# Designing a nanobody against a bacterial cupin

A tryptophan on one strand of this bacterial cupin offers a binder a broad hydrophobic surface. Around it lie neighbouring strands and several loops, one of them rich in acidic side chains.

The target sequence: MDRSLFPDLIQSLPEFDGPFDAYRLAAERCEVLFASYPAGTVIAAHTHPSRNAGVITAGELILTRGEQEERYGVGEWYQLEPEEQHAARFEVATSEIEFWFKV

The starting nanobody: EVQLVESGGGVVQPGGSLRLSCAASGFTSDNYSMYWYRQAAGIERELIASIFFYDITVYVDSVKGRFTISRDNSENTMYLQMNSLRAEDTGLYYCATYERENGGKGVVWGQGTLVTVSS

Structure prediction before any mutation:
Amino acid sequence: MDRSLFPDLIQSLPEFDGPFDAYRLAAERCEVLFASYPAGTVIAAHTHPSRNAGVITAGELILTRGEQEERYGVGEWYQLEPEEQHAARFEVATSEIEFWFKV
Amino acid sequence: EVQLVESGGGVVQPGGSLRLSCAASGFTSDNYSMYWYRQAAGIERELIASIFFYDITVYVDSVKGRFTISRDNSENTMYLQMNSLRAEDTGLYYCATYERENGGKGVVWGQGTLVTVSS
């Protein structure tokens, strides 16, 4: 509670009803999640049909796809294609804005 | 208050199939997200399948292509169709949803249904 990585207006949005902490903004073509991940978070390899984009607002994302590990720091963008297998981990506390596009 | 009840677990041989159900009650709308977790002995519960906004489904690699999550919003029931079962799929299967309470987020679990895959 002693650190907020998003402005007060974003924190007034409804919260995502899932296993990670996020504020949620519904738009016509996508859901936007303003997400926070504690240091040490590991997200196992998975797939989904949505096309996603995201940008790191604090910390660092370590994204694994295929046999490649990619690191994304503040201000860097990533994109995921439909059904692209990927895993994620966060060695430091990280926040990002995630765009989950309608299928 | 939301309550979840799983059913459909049992004993099957490798390569077999089971269909799990999760009956939900206490929701006032049909826009909730639902999750399947499993727990093998000595291991923390792991998220294996999700269905949430726009009926987007997410699967971990170990079940992709073998398991299918679906739901019937008119009956507030979620399903997990499990095909090509393997010994490593043995465990206690829980359905879950998340809800906000008193400014915090809480998880609601069912009681679990046991799946045993053995020859």
């Amino acid at each position: 509670m002693d650190r907020s990585l998003f402005p007060d207006l974003i924190q007034s949005l409804p919260e995502f009803d899932g296993p990670f902490d996020a504020y949620r903004l519904a738009a016509e073509r996508c859901e936007v999640l303003f997400a926070s991940y504690p240091a040490g978070t590991v997200i196992a390899a998975h797939t989904h049909p949505s096309r996603n984009a995201g940008v790191i607002t604090a910390g660092e994302l370590i994204l694994t796809r295929g046999e490649q590990e990619e690191r994304y720091g503040v201000g860097e963008w990533y994109q995921l294609e439909p059904e692209e297998q990927h895993a994620a981990r966060f060695e430091v506390a990280t926040s990002e804005i995630e765009f989950w596009f309608k299928v | 208050e939301v309550q979840l009840v799983e059913s459909g677990g049992g004993v099957v041989q490798p390569g077999g199939s089971l269909r799990l159900s999760c009956a939900a009650s206490g929701f006032t709308s049909d826009n909730y997200s639902m999750y399947w977790y499993r727990q093998a002995a000595g291991i923390e519960r792991e998220l294996i399948a999700s269905i949430f906004f726009y009926d987007i489904t997410v699967y971990v690699d170990s079940v992709k292509g073998r398991f299918t999550i679906s739901r019937d919003n008119s009956e507030n029931t979620m399903y997990l169709q499990m095909n090509s079962l393997r010994a490593e799929d043995t465990g206690l299967y829980y359905c879950a949803t998340y809800e906000r309470e008193n400014g915090g987020k809480g998880v609601v679990w069912g009681q679990g249904t046991l799946v045993t895959v053995s020859s």

Residues are numbered sequentially along each chain, without an antibody numbering scheme. Every structure and outcome here is a computed prediction, untested in the lab.

At the start, the nanobody's second binding loop, CDR2, covers that tryptophan, Trp100, while CDR1 and CDR3 meet the target's acidic loop, Glu15 to Asp21. Each variant edits the nanobody and is compared with its parent, the best design so far.

Variant 1. Tyr35Leu with Tyr54Ile is predicted to be strongly deleterious. In the parent, Tyr35 of CDR1 hydrogen-bonds to the backbone of target Asp17 and rests on Gly18 and Pro19. Tyr54 of CDR2 lies against target Cys30, Glu31 and Lys102, bonding to Glu31 and the backbones of Ala27 and Cys30. Aliphatic side chains cannot make those bonds, and no reliable binding arrangement emerges.

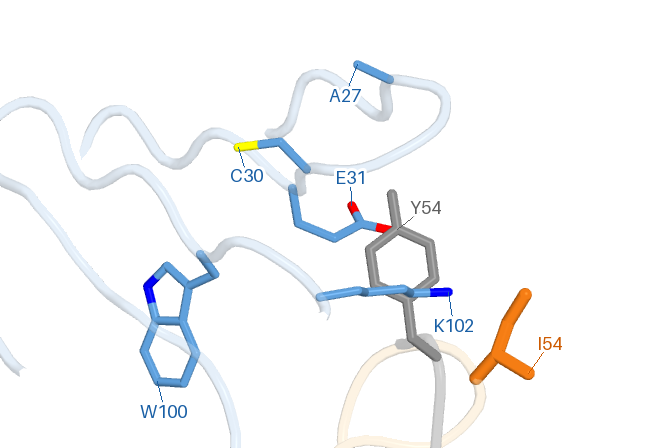
Tyr54Ile, with the old side chain in gray, the new one in orange, and target residues including Cys30, Glu31 and Lys102 in blue. Throughout, dashed lines are the polar contacts of just the one model drawn; the text counts only contacts that most of the models share.

Variant 2. With Phe53Tyr and Lys105His, predicted affinity falls sharply. Phe53 of CDR2 sits among target Phe16, Arg24, Glu31, Leu33 and Trp100. Lys105 of CDR3 forms a salt bridge with target Asp21 and bonds to the backbones of Phe16, Gly18 and Phe20. A hydroxyl may suit the first pocket poorly, and histidine may be too short for the second, but the modelled complex is too uncertain to tell.

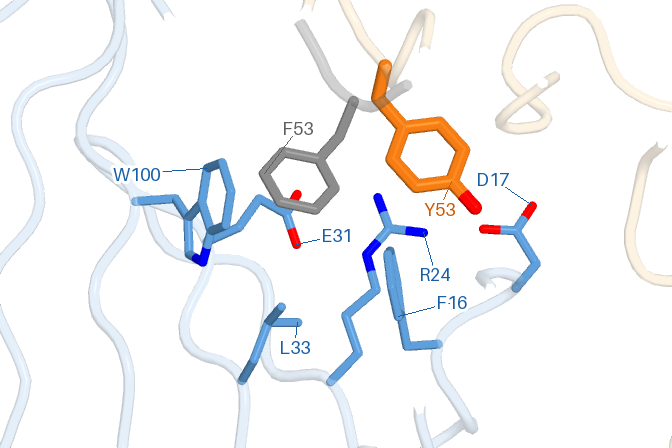
Phe53Tyr, laid onto the parent's pose, among target Phe16, Arg24, Leu33 and Trp100.

Variant 3. A nanobody carrying Tyr54Asp and Tyr98Lys is predicted to bind far worse. Tyr98 of CDR3 normally covers target Asp17, Gly18 and Pro19. Losing that ring could matter, as could placing a negative charge near target Glu31, though the variant cannot be positioned with confidence.

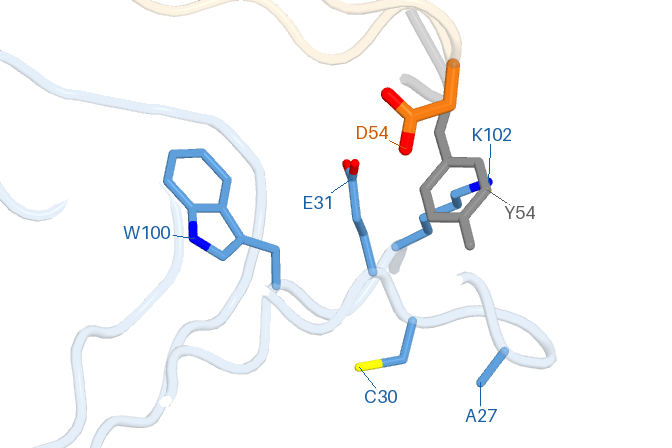
Tyr54Asp beside target Cys30, Glu31 and Lys102.

Variant 4. Pairing Tyr35Arg with Lys105Gln causes a large drop in predicted affinity. Both positions face the target's acidic loop, where one edit removes the ring over Gly18 and Pro19 and the other removes the charge paired with Asp21. The new contacts cannot be read reliably.

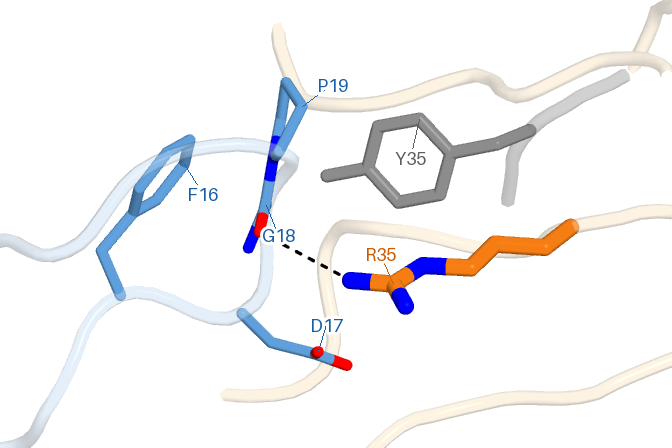
Tyr35Arg at the target loop from Phe16 to Pro19.

Variant 5. Tyr54Phe and Val58Tyr are together predicted to be highly deleterious. Phenylalanine lacks the hydroxyl available for bonding near target Glu31, while tyrosine adds bulk where Val58 of CDR2 fits against target His46 and His48. Either might explain why no convincing complex forms in the model.

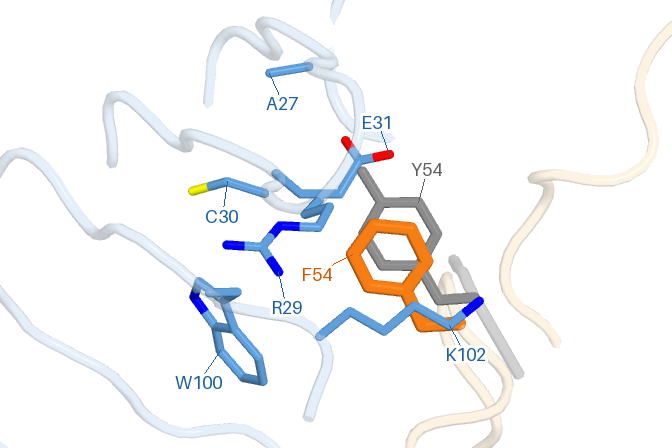
Tyr54Phe near target Ala27, Cys30, Glu31 and Lys102.

Variant 6. Predicted binding is much worse with Phe53Trp and Tyr54Arg. The larger ring may crowd the pocket beside target Trp100, and arginine would meet the positive Lys102 as well as the negative Glu31. These remain guesses, since the nanobody's placement is uncertain.

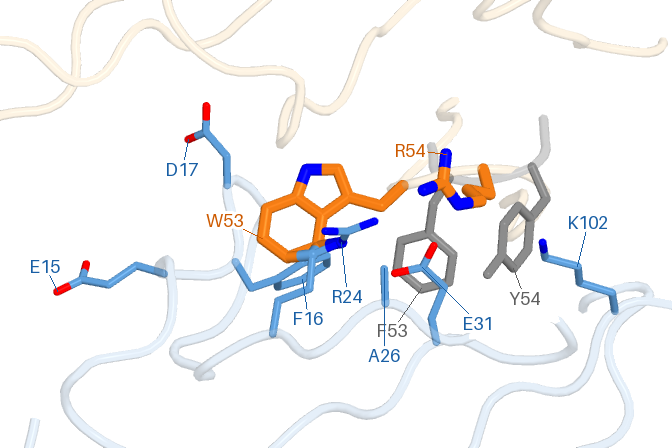
Phe53Trp and Tyr54Arg with target Phe16, Arg24, Glu31 and Lys102.

Variant 7. Tyr35Asn with Tyr54Gln is predicted to be about neutral, and the parent stays. Asn35 only grazes target Pro19, and Gln54 hardly reaches target Lys102. However, the nanobody's Leu47 and Phe52 now settle against Pro19, which may compensate. The two tyrosines are therefore replaceable in at least this combination.

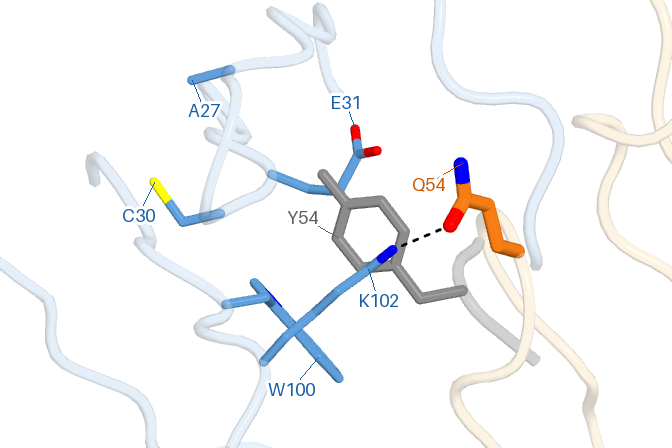
Tyr54Gln beside target Cys30, Glu31 and Lys102.

Variant 8. Tyr35Lys alone sends predicted affinity steeply down, leaving no dependable model of the complex. Lysine might seem a natural partner for an acidic loop, but this position meets the backbone of target Asp17 and the uncharged Gly18 and Pro19. That patch probably accommodates a long, charged side chain poorly.

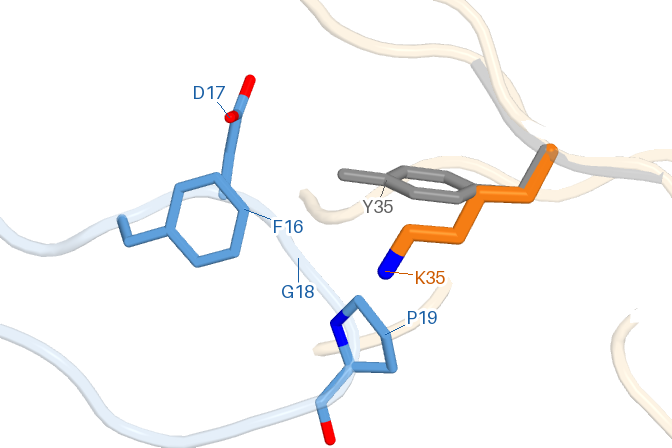
Tyr35Lys, laid onto the parent's pose, beside target Asp17, Gly18 and Pro19.

Variant 9. Tyr32Pro, in CDR1, is predicted to be beneficial and joins the parent. Both tyrosine and proline merely brush target Asp17. The gains appear elsewhere, as nanobody Ser33 closes against Asp17 and nanobody Arg100 against target Phe16. Proline restricts the backbone, so it may hold CDR1 in a shape that suits this loop.

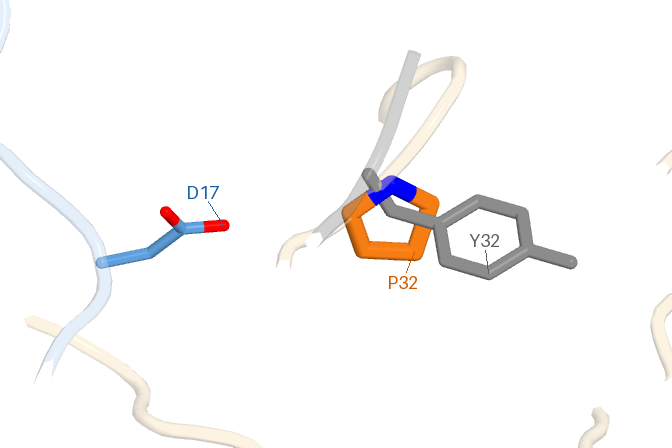
Tyr32Pro next to target Asp17.

Variant 10. With Tyr35Gly, the nanobody is predicted to bind worse. Glycine keeps none of the tyrosine's hold on target Asp17, Gly18 and Pro19. Nanobody Ile56 also leaves target Trp100, and nanobody Arg100 leaves target Phe16. A new hydrogen bond from Ser33 to the target's Asp17 backbone apparently does not cover these losses.

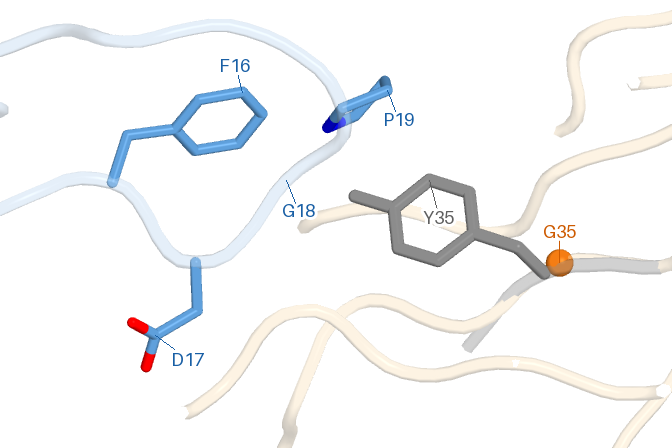
Tyr35Gly with target Asp17, Gly18 and Pro19.

Variant 11. Tyr98Leu plus Lys105Leu is predicted to be severely deleterious. CDR3 gives up both its ring over target Asp17 to Pro19 and its salt bridge to Asp21, and no trustworthy bound structure results. Two leucines are plausibly a poor match for so polar a loop, though their effects cannot be separated.

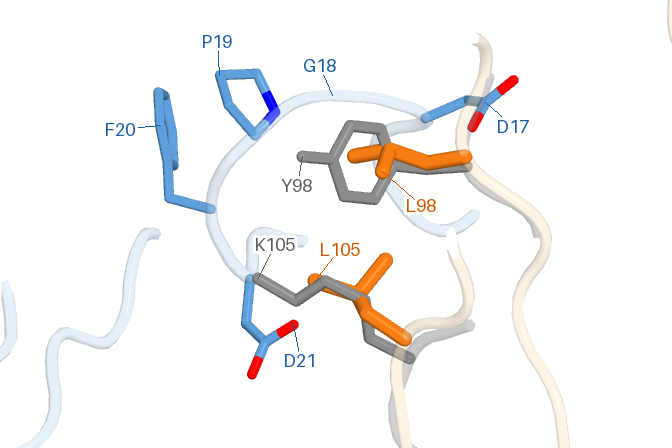
Tyr98Leu and Lys105Leu along the target loop from Asp17 to Asp21.

Variant 12. Predicted affinity falls with Tyr59Thr, in CDR2. This position bonds to target Thr47 backbone to backbone, and threonine preserves that bond. Farther away, nanobody Val58 gains contact with target Trp100, while nanobody Arg100 loses its hold on target Phe16. The tyrosine may support the nanobody's own shape, since its direct contact does not explain the loss.

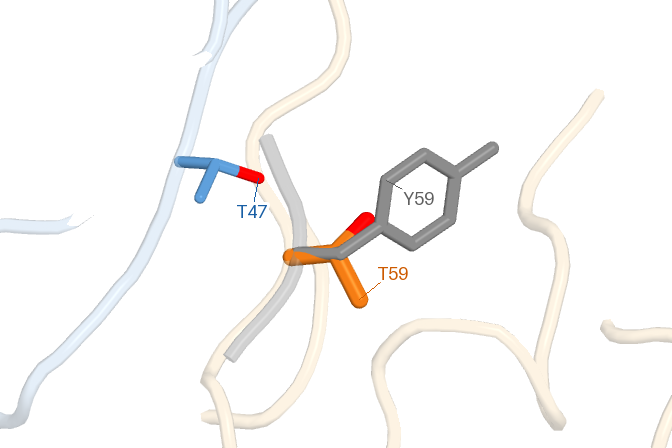
Tyr59Thr opposite target Thr47.

Variant 13. Tyr59Ser is predicted to bind far worse than the parent. The backbone bond to target Thr47 again survives, and the shifts seen with threonine recur. In addition, nanobody Lys64 leans on Thr47 and nanobody Ile56 parts from target Trp100. Both results fit the idea that bulk at position 59 supports the interface indirectly.

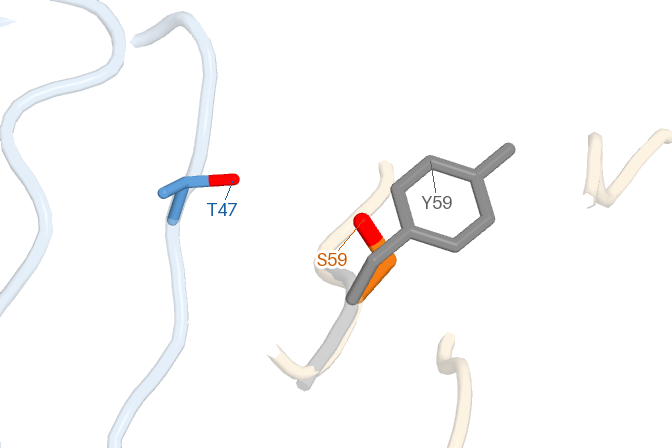
Tyr59Ser opposite target Thr47.

Variant 14. Combining Ile56Asn and Arg100Thr is predicted to be deleterious. In CDR2, Asn56 trades hydrophobic contact with target Trp100 for a hydrogen bond to Ser50. In CDR3, the parent's Arg100 lies along target Glu15, Phe16 and Asp17, forms salt bridges with Glu15 and Asp21, and bonds to the Phe16 backbone. Threonine only rests against Glu15. Either loss could contribute.

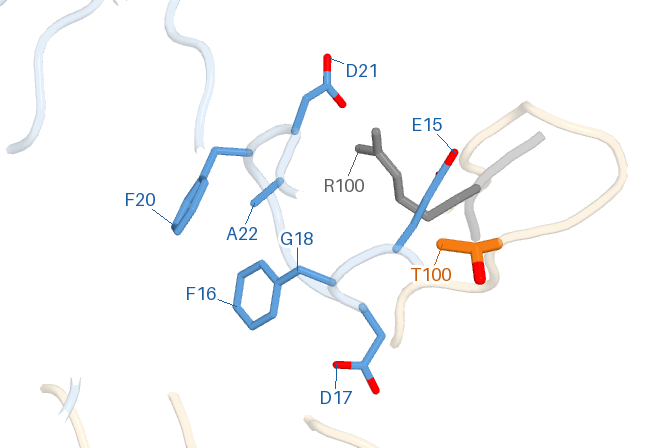
Arg100Thr facing target Glu15, Phe16, Asp17 and Asp21.

Variant 15. With Phe52Met and Glu101Val, predicted affinity rises, and both edits carry forward. Met52 in CDR2 touches target Phe16 and Trp100, as phenylalanine does, while position 101 in CDR3 makes no lasting contact in either form. Nanobody Ile56 gains target Ser50, but Ser33 fits less closely against target Asp17 and Arg100 releases target Phe16. These contacts offer no clear explanation. Flexible methionine may fit better, or removing a negative charge may help near an acidic surface.

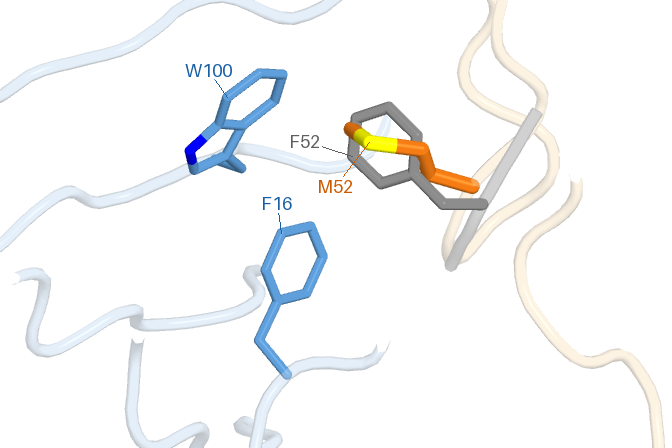
Phe52Met against target Phe16 and Trp100.

Variant 16. Ser29Tyr with Glu99Gln is predicted to bind better and becomes the parent. Ser29 in CDR1 has no stable partner, whereas tyrosine reaches target Asp17, lying against it and forming a hydrogen bond. Position 99 in CDR3 makes no steady contact before or after, and nanobody Ile56 slips off target Pro49. The new bond is an appealing explanation, but shedding another negative charge may also count.

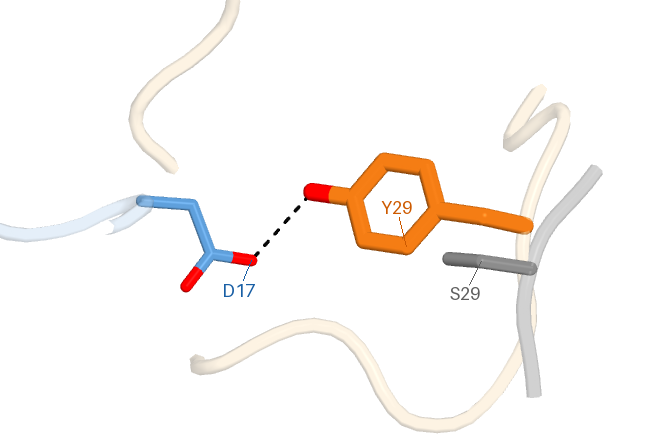
Ser29Tyr beside target Asp17.

Variant 17. Tyr29Phe and Arg100Thr lower predicted affinity, so neither is kept. Without the hydroxyl, Phe29 loses the hydrogen bond and only skims target Asp17. Thr100 gives up the salt bridge to target Glu15 and finds no replacement. Two polar links to the acidic loop vanish together, so the share of each is unknown.

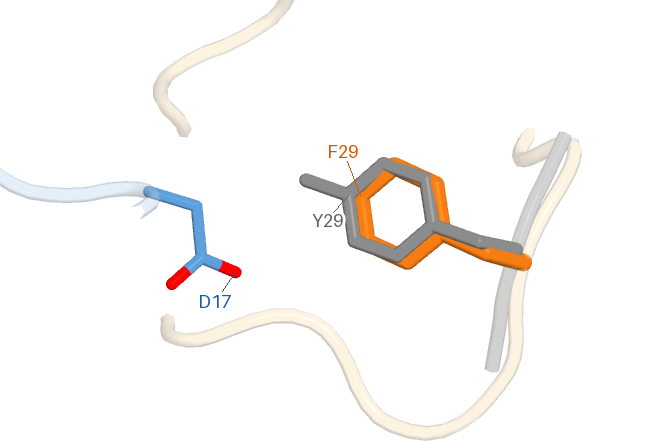
Tyr29Phe beside target Asp17.

The best design overall is variant 16, which carries Ser29Tyr, Tyr32Pro, Phe52Met, Glu99Gln and Glu101Val. It is predicted to bind far better than the start, and its interface is modelled with confidence.

Its sequence: EVQLVESGGGVVQPGGSLRLSCAASGFTYDNPSMYWYRQAAGIERELIASIMFYDITVYVDSVKGRFTISRDNSENTMYLQMNSLRAEDTGLYYCATYQRVNGGKGVVWGQGTLVTVSS

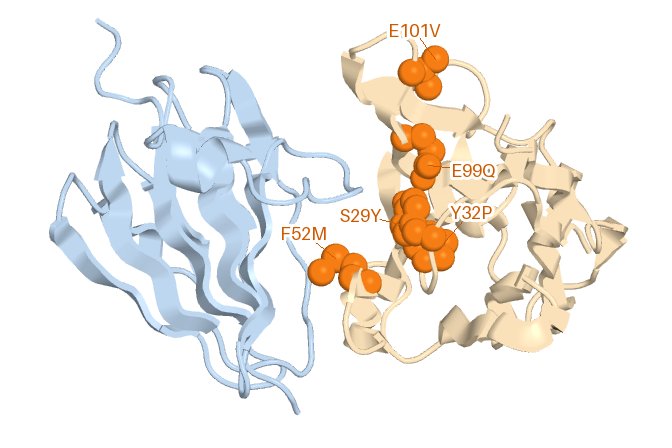
The whole final complex, with the target in pale blue, the nanobody in pale orange, and side chains that differ from the start as orange spheres.

So what does this target want? At its acidic loop, the predictions favor hydrogen-bond donors and well-placed positive charges. The nanobody's Tyr29 and Ser33 bond to target Asp17, while its Arg100 and Lys105 pair with Glu15 and Asp21. The rings of nanobody Tyr35 and Tyr98 cover target Gly18 and Pro19. Behind these contacts, proline is favored at 32, and the best design has uncharged residues at 99 and 101, although neither edit appears alone.

Around target Trp100, the favored binder is hydrophobic, with Met52, Phe53 and Ile56, flanked by Tyr54 at target Glu31 and a compact Val58 at target His46 and His48. Tyrosine is preferred over small polar residues at 59, even though the contact there is through the backbone. Two framework residues, never varied, complete the interface: Asp61 bonds to target Ala45 and Gln85, and Lys64 to target Thr47 and Glu83.

The predictions argue against lysine or glycine at nanobody position 35, and against threonine or serine at 59. On the evidence of paired edits, they also discourage removing the positive charges at 100 and 105 or replacing the rings at 53, 54 and 98, with Gln54 alongside Asn35 as the one neutral exception.